Mutating a minibinder against a putative colanic acid biosynthesis acetyltransferase

The starting design was a 65-residue minibinder with two helices lying against a largely hydrophobic, helical surface of a putative colanic acid biosynthesis acetyltransferase from Methylococcaceae. All structures and binding effects described here were predicted from computer models, not measured.

Target sequence: MSNDSFEIIPKSRLNGASFSFKNRLKRVLWGFANFLLFRFTPKPFHAWRVFILRCFGAKLGKHCHIYPKAIIWAPWNLEMHDHACLADNVICYSQAKIILYERAIVSQGAHLCTGSHDYNDPDFALFAKPIIIEKDAWICAEGFIGPGVTVSEGAVLGARAVTFKDLLAWHVYTGNPAQAIKQRQIKERC

Starting binder sequence: SLPMSEEEQEAILEMMLLIAERFIEEYGEEEFESYKEFFHAQVAAAAGSEEAADRFIERVRRRLQ

Backbone model:
Amino acid sequence: MSNDSFEIIPKSRLNGASFSFKNRLKRVLWGFANFLLFRFTPKPFHAWRVFILRCFGAKLGKHCHIYPKAIIWAPWNLEMHDHACLADNVICYSQAKIILYERAIVSQGAHLCTGSHDYNDPDFALFAKPIIIEKDAWICAEGFIGPGVTVSEGAVLGARAVTFKDLLAWHVYTGNPAQAIKQRQIKERC
Amino acid sequence: SLPMSEEEQEAILEMMLLIAERFIEEYGEEEFESYKEFFHAQVAAAAGSEEAADRFIERVRRRLQ
């Protein structure tokens, strides 16, 4: 193995977007707004919480359900389509973009983790990759989604399961690391 | 519960005013009157003063004129 192939990753990534002054100011103001206007609101007040998040740049469709104890890192990186849900105590770590498509459900205590460190970077650079949760997908209670993961249409991540890889459409995954255990069958309503 | 600087207090008040103005633009003045006590209570809690919350409401009304 040749050490001459070693390349040093530029330190600009280490000093990059995580510490920009404008981003920190928005984060501080969001912290106050979350405390004053969002976190202690009655659970049925979804429309109010949607309004507050839109004031901070979130792109939210119709009939979204966002519970008051949901922890949203940066509303300006959150996009939710019609009928999508973020339950109580979800950690919506939107350092990069998080998109929930139509009817996607993220259940209580789940963790959408867009950020981590590059193990191979000599400066341990912070990175963030978007998380996409496609329509009808379901992240069960306390499930963990790592950076850059796409949860395909109708996929289910079982309670307390952990994935750093994409999930196949209409499959149910469990465990850590999450493994497909069966296909999902949604009964039709008549 | 941490003491806030005067600059921080003014930034929060300005944020609250902008949110209230956007609320009125989207839902109307009559709907704001329904939420007025909620807005007042939140500003009073943040500022530690009922008078500051009263002034906030007056500032919202003046900006509508």
């Amino acid at each position: 193995m040749s050490n001459d192939s070693f390349e040093i990753i530029p330190k600009s990534r280490l000093n990059g977007a995580s510490f920009s002054f404008k981003n920190r100011l928005k984060r501080v103001l969001w912290g106050f707004a979350n405390f004053l206007l969002f976190r202690f609101t009655p659970k049925p007040f979804h429309a109010w919480r949607v309004f507050i998040l839109r004031c901070f740049g979130a792109k939210l469709g119709k009939h979204c359900h966002i519970y008051p104890k949901a922890i949203i890192w940066a509303p300006w990186n959150l996009e939710m389509h019609d009928h999508a849900c973020l339950a109580d105590n979800v950690i919506c770590y939107s350092q990069a973009k998080i998109i929930l498509y139509e009817r996607a459900i993220v259940s209580q205590g789940a963790h959408l983790c867009t950020g981590s460190h590059d193990y191979n970077d000599p400066d341990f650079a912070l990175f963030a990759k978007p998380i996409i949760i496609e329509k009808d997908a379901w992240i069960c209670a306390e499930g963990f989604i790592g950076p850059g993961v796409t949860v395909s249409e109708g996929a289910v991540l079982g309670a307390r399961a952990v994935t750093f890889k994409d999930l196949l459409a209409w499959h149910v995954y469990t465990g850590n690391p999450a493994q497909a255990i069966k296909q999902r069958q949604i009964k039709e309503r008549c | 519960s941490l003491p806030m600087s005067e600059e921080e207090q003014e930034a929060i008040l300005e944020m609250m005013l902008l949110i209230a103005e956007r609320f009125i633009e989207e839902y109307g003045e009559e709907e704001f009157e329904s939420y007025k006590e909620f807005f007042h209570a939140q500003v009073a809690a943040a500022a530690g003063s009922e008078e500051a919350a009263d002034r906030f409401i007056e500032r919202v009304r003046r900006r509508l004129q």

Along the binder's first helix, Ile12 touched target Phe32, as did Met4 from the preceding loop. Met15 covered target Leu29, Ala33 and Phe56, and Met16 met target Leu37. Binder Ile19, Arg22, Phe23 and Tyr27 gathered around target Phe51. On the second helix, Phe38 and Phe39 rested against target Trp48, while Gln42 and Ala46 reached target Leu36. Each variant below carried mutations in the binder and was compared with the baseline, the best design up to that point.

1. Mutating Arg22 to Asp probably impaired binding severely. Arginine had lain against target Phe51 and Cys55, whereas the variant could not be placed reliably on the target. Arginine has a long hydrocarbon stem that can cover nonpolar groups while its charged tip stays near water. Aspartate lacks that reach and would bring a negative charge close to the same surface. The baseline kept Arg22.

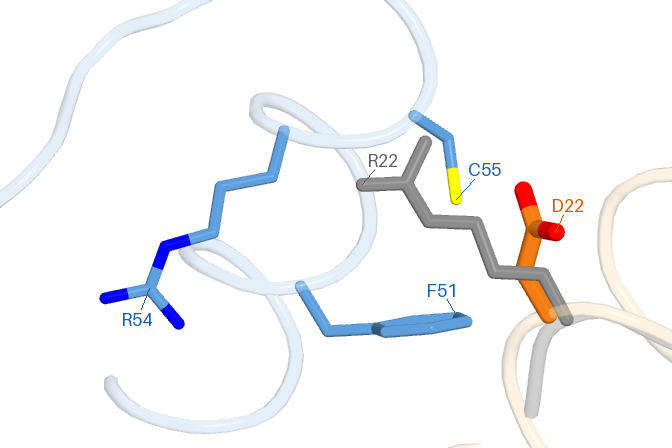
Arg22 to Asp, overlaid on the earlier pose near target Phe51, Arg54 and Cys55, with the old side chain in gray, the new one in orange and target residues in blue. Each close-up shows one of several predicted models, with close polar atoms joined by dashes; the text follows the consensus of the predictions, so the two can differ.

2. The Arg22 to Gln variant was predicted to perform far worse against the target than the baseline. Again, no dependable binding arrangement emerged to replace the one with arginine on target Phe51 and Cys55. Glutamine is neutral, so aspartate's negative charge was unlikely to be the whole problem. Arginine's length, its positive tip or both seemed to matter, and it stayed.

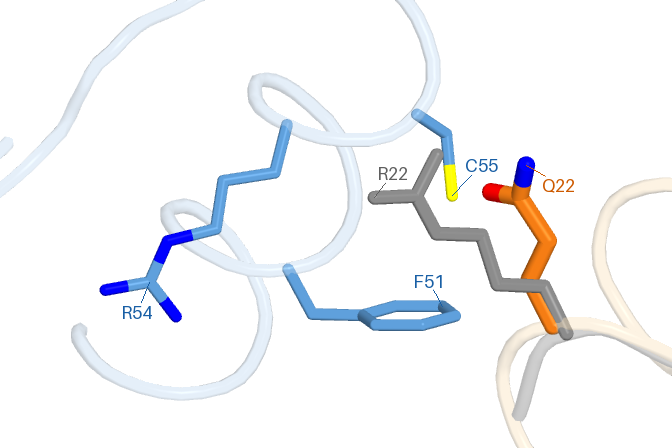
Arg22 to Gln, superimposed on the earlier pose beside target Phe51, Arg54 and Cys55.

3. With Ala11 to Val and Glu26 to Ile, the binder was expected to hold the target much more loosely. Both positions lay at the interface's edge in the first helix, Ala11 grazing target Leu29 and Glu26 grazing target Phe51 and Arg54. The variant's placement was too uncertain to assign new contacts. Valine and isoleucine branch close to the backbone and favor helices less than the residues they replaced, but neither mutation could be blamed individually. Both were dropped.

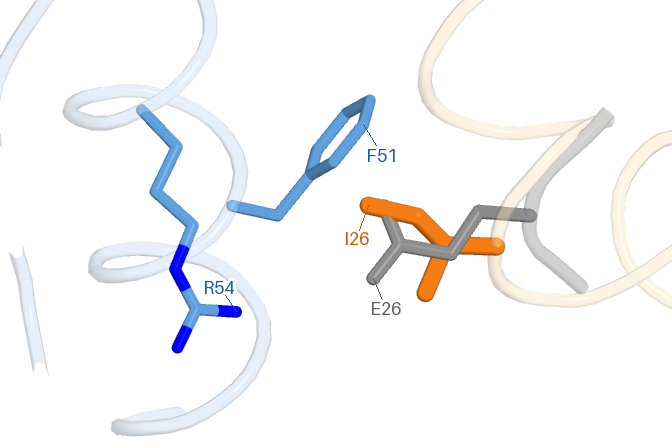
Glu26 to Ile, shown with target Phe51 and Arg54.

4. Changing Gln42 to Arg likely improved binding. On the second helix, glutamine had touched target Leu36 and Leu37, while arginine in this model rested against Leu37. That alone did not explain the gain. Later models that retained Arg42 showed it hydrogen bonding to the backbone of target Leu36, suggesting that its long, hydrogen-donating side chain could reach a polar foothold among the leucines. Arg42 entered the baseline.

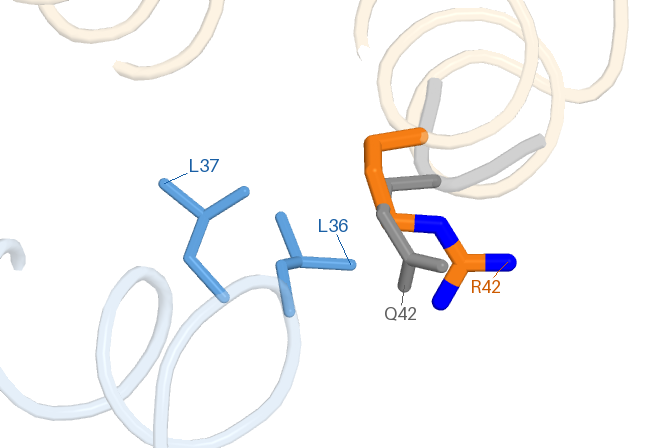
Gln42 to Arg, next to target Leu36 and Leu37.

5. The variant combining Ile12 to Val with Glu25 to Tyr performed better than the baseline in the predictions. The smaller valine kept isoleucine's contact with target Phe32, and neither residue at position 25 touched the target consistently. Elsewhere, binder Ile19 picked up a contact with target Leu37. The first helix may have settled more snugly, although the benefit could not be assigned to either mutation. Both were carried forward.

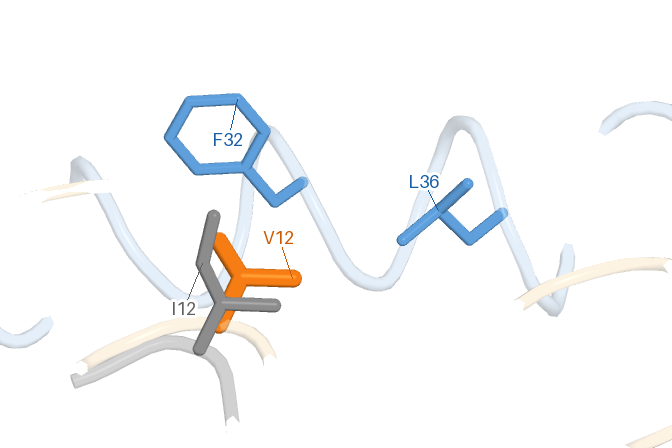
Ile12 to Val, with target Phe32 and Leu36.

6. Given Arg42 to Leu and Ala46 to Phe, the binder was predicted to grip the target far less tightly. Arg42 had touched target Leu36 and Leu37 and hydrogen bonded to the Leu36 backbone, while Ala46 sat against Leu36. The variant had no well-defined placement. A leucine side chain cannot form that hydrogen bond, and phenylalanine may have been too bulky for alanine's space. Either could have been responsible, and neither was kept.

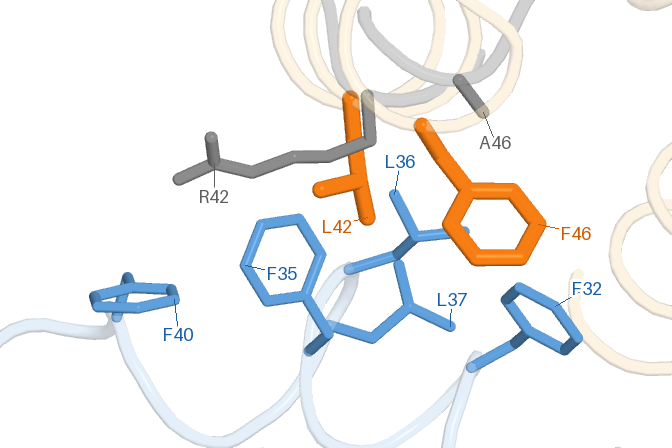
Arg42 to Leu and Ala46 to Phe, laid over the earlier pose with target Phe32, Phe35, Leu36, Leu37 and Phe40.

7. Together, Ile19 to Tyr and Tyr27 to Asp probably weakened binding greatly. Ile19 had nestled among target Leu37, Phe51 and Cys55, and Tyr27 had leaned on Phe51. The model could not position this variant with confidence. One mutation put a large ring with a hydroxyl into the nonpolar center, and the other swapped an aromatic contact for a short, charged group. Both were plausible liabilities, and the pair was discarded.

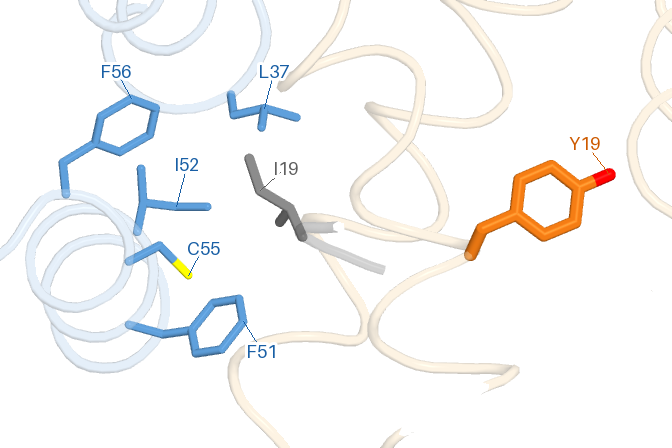
Ile19 to Tyr, overlaid on the earlier pose among target Leu37, Phe51, Ile52, Cys55 and Phe56.

8. In the modelled comparison, the Arg22 to Ile variant fell far below the baseline. Arginine's contacts with target Phe51 and Cys55 again gave way to an uncertain placement. Evidently a hydrophobic side chain was not enough here. Aspartate, glutamine and isoleucine are all shorter than arginine and lack its positive tip, so either feature could account for all three results. Arg22 remained.

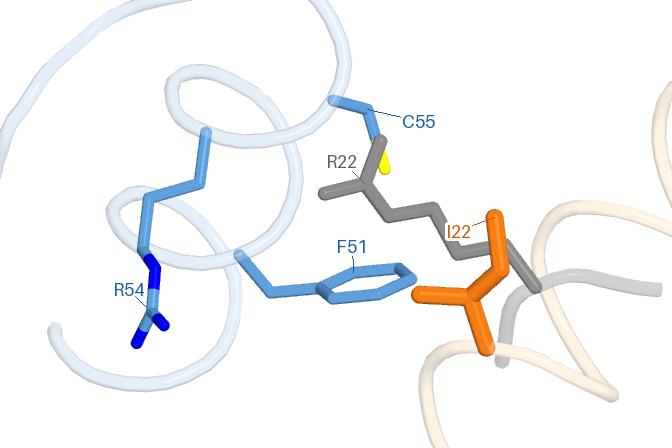
Arg22 to Ile, beside target Phe51, Arg54 and Cys55.

9. With Tyr35 to Ile, the binder was expected to hold the target more tightly. Both side chains at this second-helix position rested on target Trp48, and binder Phe38 gained a contact with target Thr41. A smaller, wholly nonpolar residue may have let the helix fit more closely while still covering the tryptophan ring. Ile35 joined the baseline.

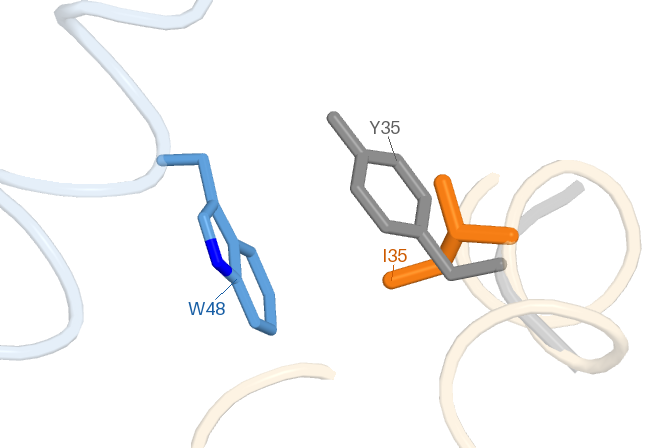
Tyr35 to Ile, against target Trp48.

10. Mutating Met15 to Tyr probably did major harm to binding. Methionine had threaded between target Leu29, Phe32, Ala33 and Phe56, but no trustworthy arrangement was found with tyrosine. A flexible, unbranched chain can follow an irregular hydrophobic hollow, where a rigid ring might clash or bury its hydroxyl without a partner. Met15 was retained.

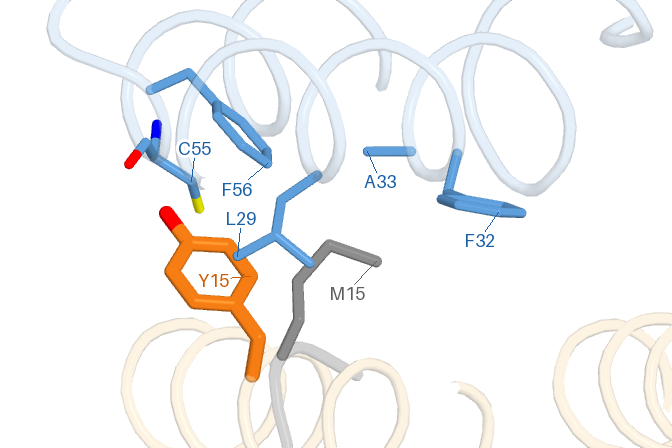
Met15 to Tyr, superimposed on the earlier pose with target Leu29, Phe32, Ala33, Cys55 and Phe56.

11. The Glu33 to Asp variant was predicted to perform on par with the baseline. Neither acidic residue at this second-helix position made lasting contact with the target, so a neutral result made chemical sense. Binder Leu2, in the N-terminal loop, did gain contacts with target Phe32 and Phe35, but these brought no clear advantage. The baseline kept Glu33.

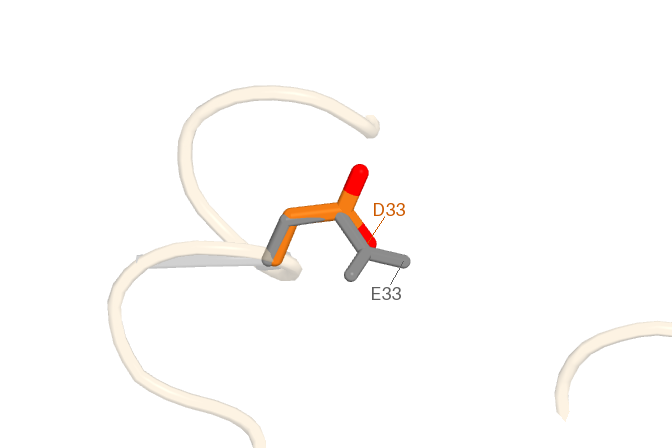
Glu33 to Asp, with the old binder laid onto the new pose and no target residue near enough to draw.

12. With the reversion of Arg42 to Gln, the binder was computed to attach much more loosely. Arginine had touched target Leu36 and hydrogen bonded to the backbones of target Leu36 and Phe40, whereas glutamine merely rested on target Leu37. The binder shifted, and its Phe38 lost contact with target Thr41. This single mutation supported the idea that arginine's backbone hydrogen bonds anchored the second helix. Arg42 stayed.

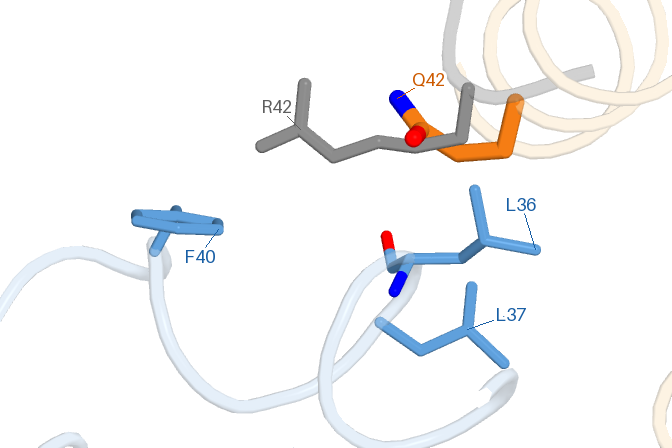
Arg42 to Gln, with target Leu36, Leu37 and Phe40.

13. Changing Ala45 to Leu likely strengthened binding. Alanine had made no regular target contact, and leucine only brushed target Phe35 and Leu36. Binder Leu2 settled onto target Phe32, Phe35 and Leu36, while Phe38 lost its contact with target Thr41 and Arg42 its hydrogen bond to target Phe40. Leucine may have extended the hydrophobic edge of the interface and suits a helix well, though these mixed changes left the cause uncertain. Leu45 was carried forward.

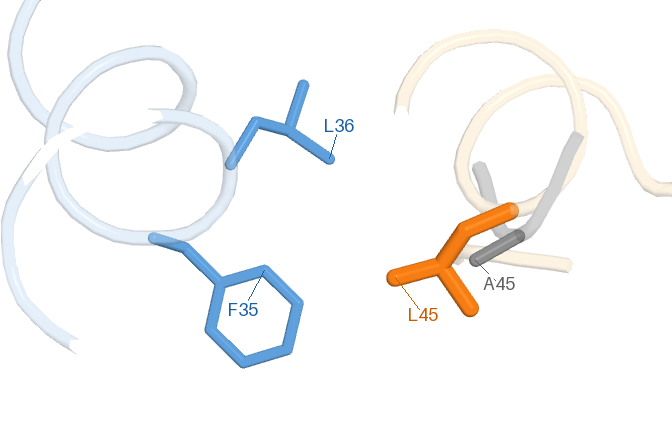
Ala45 to Leu, near target Phe35 and Leu36.

14. Against the target, the Glu26 to Pro variant was expected to fare far worse than the baseline. Glutamate had lain against target Phe51, and the variant could not be docked convincingly. Proline lacks the backbone hydrogen that helical hydrogen bonding requires, so it may have distorted the stretch carrying binder Arg22, Phe23 and Tyr27. It was not adopted.

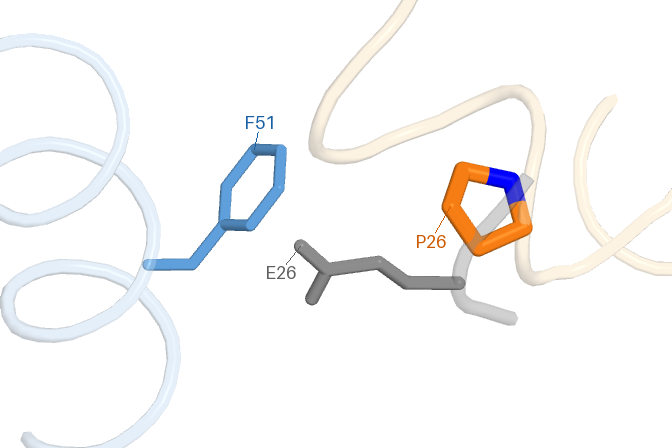
Glu26 to Pro, laid over the earlier pose beside target Phe51.

15. With Glu26 to Arg, the binder was predicted to hold the target about as tightly as the baseline did. Glutamate's contact with target Phe51 gave way to a positive charge near target Arg54, and binder Arg22 lost a hydrogen bond to the Arg54 backbone. These contacts did not explain the absence of a penalty. Since even a charge reversal was tolerated, proline's effect more likely came from the backbone. Glu26 was kept.

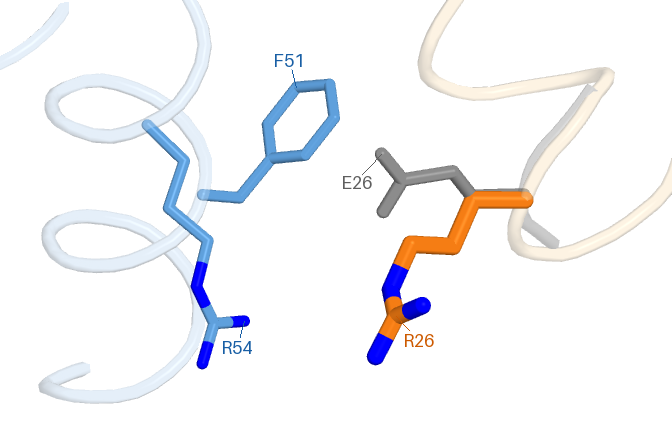
Glu26 to Arg, with target Phe51 and Arg54.

The best design overall was variant 13, which carried Ile12 to Val, Glu25 to Tyr, Tyr35 to Ile, Gln42 to Arg and Ala45 to Leu. It was predicted to bind far better than the starting design, with a confidently modelled interface.

Final binder sequence: SLPMSEEEQEAVLEMMLLIAERFIYEYGEEEFESIKEFFHARVALAAGSEEAADRFIERVRRRLQ

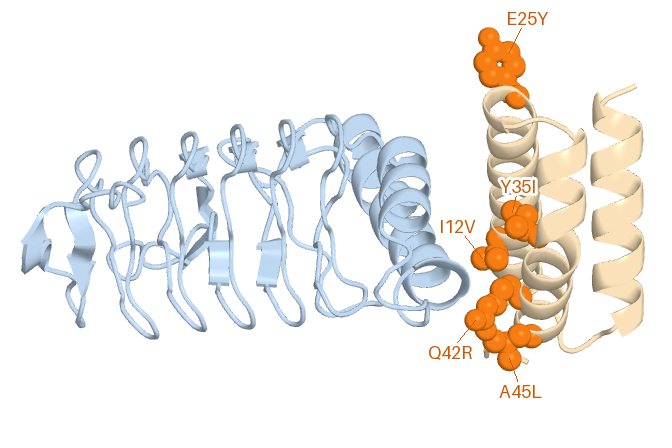
The whole final complex, with the target in pale blue, the binder in pale orange and side chains that differ from the start as orange spheres.

For this target, the predictions favored a well-fitted hydrophobic face supported by two arginines. On the binder's first helix, that meant flexible Met15 among target Leu29, Ala33 and Phe56, with Val12, Met16 and Ile19 continuing the nonpolar surface and Phe23 and Tyr27 against target Phe51. On the second, Ile35 was preferred to tyrosine at target Trp48, alongside Phe38 and Phe39, and Leu45 was preferred to alanine near target Leu36. Binder positions 22 and 42 favored arginine, probably because it both covers nonpolar side chains and reaches the backbone of target Arg54 or Leu36.

The predictions argued against replacing either arginine with a shorter residue, placing tyrosine at binder position 15 or putting proline at 26. Large rings at 19 and 46, aspartate at 27 and branched residues at 11 and 26 were also suspect, although each was tried only as part of a pair.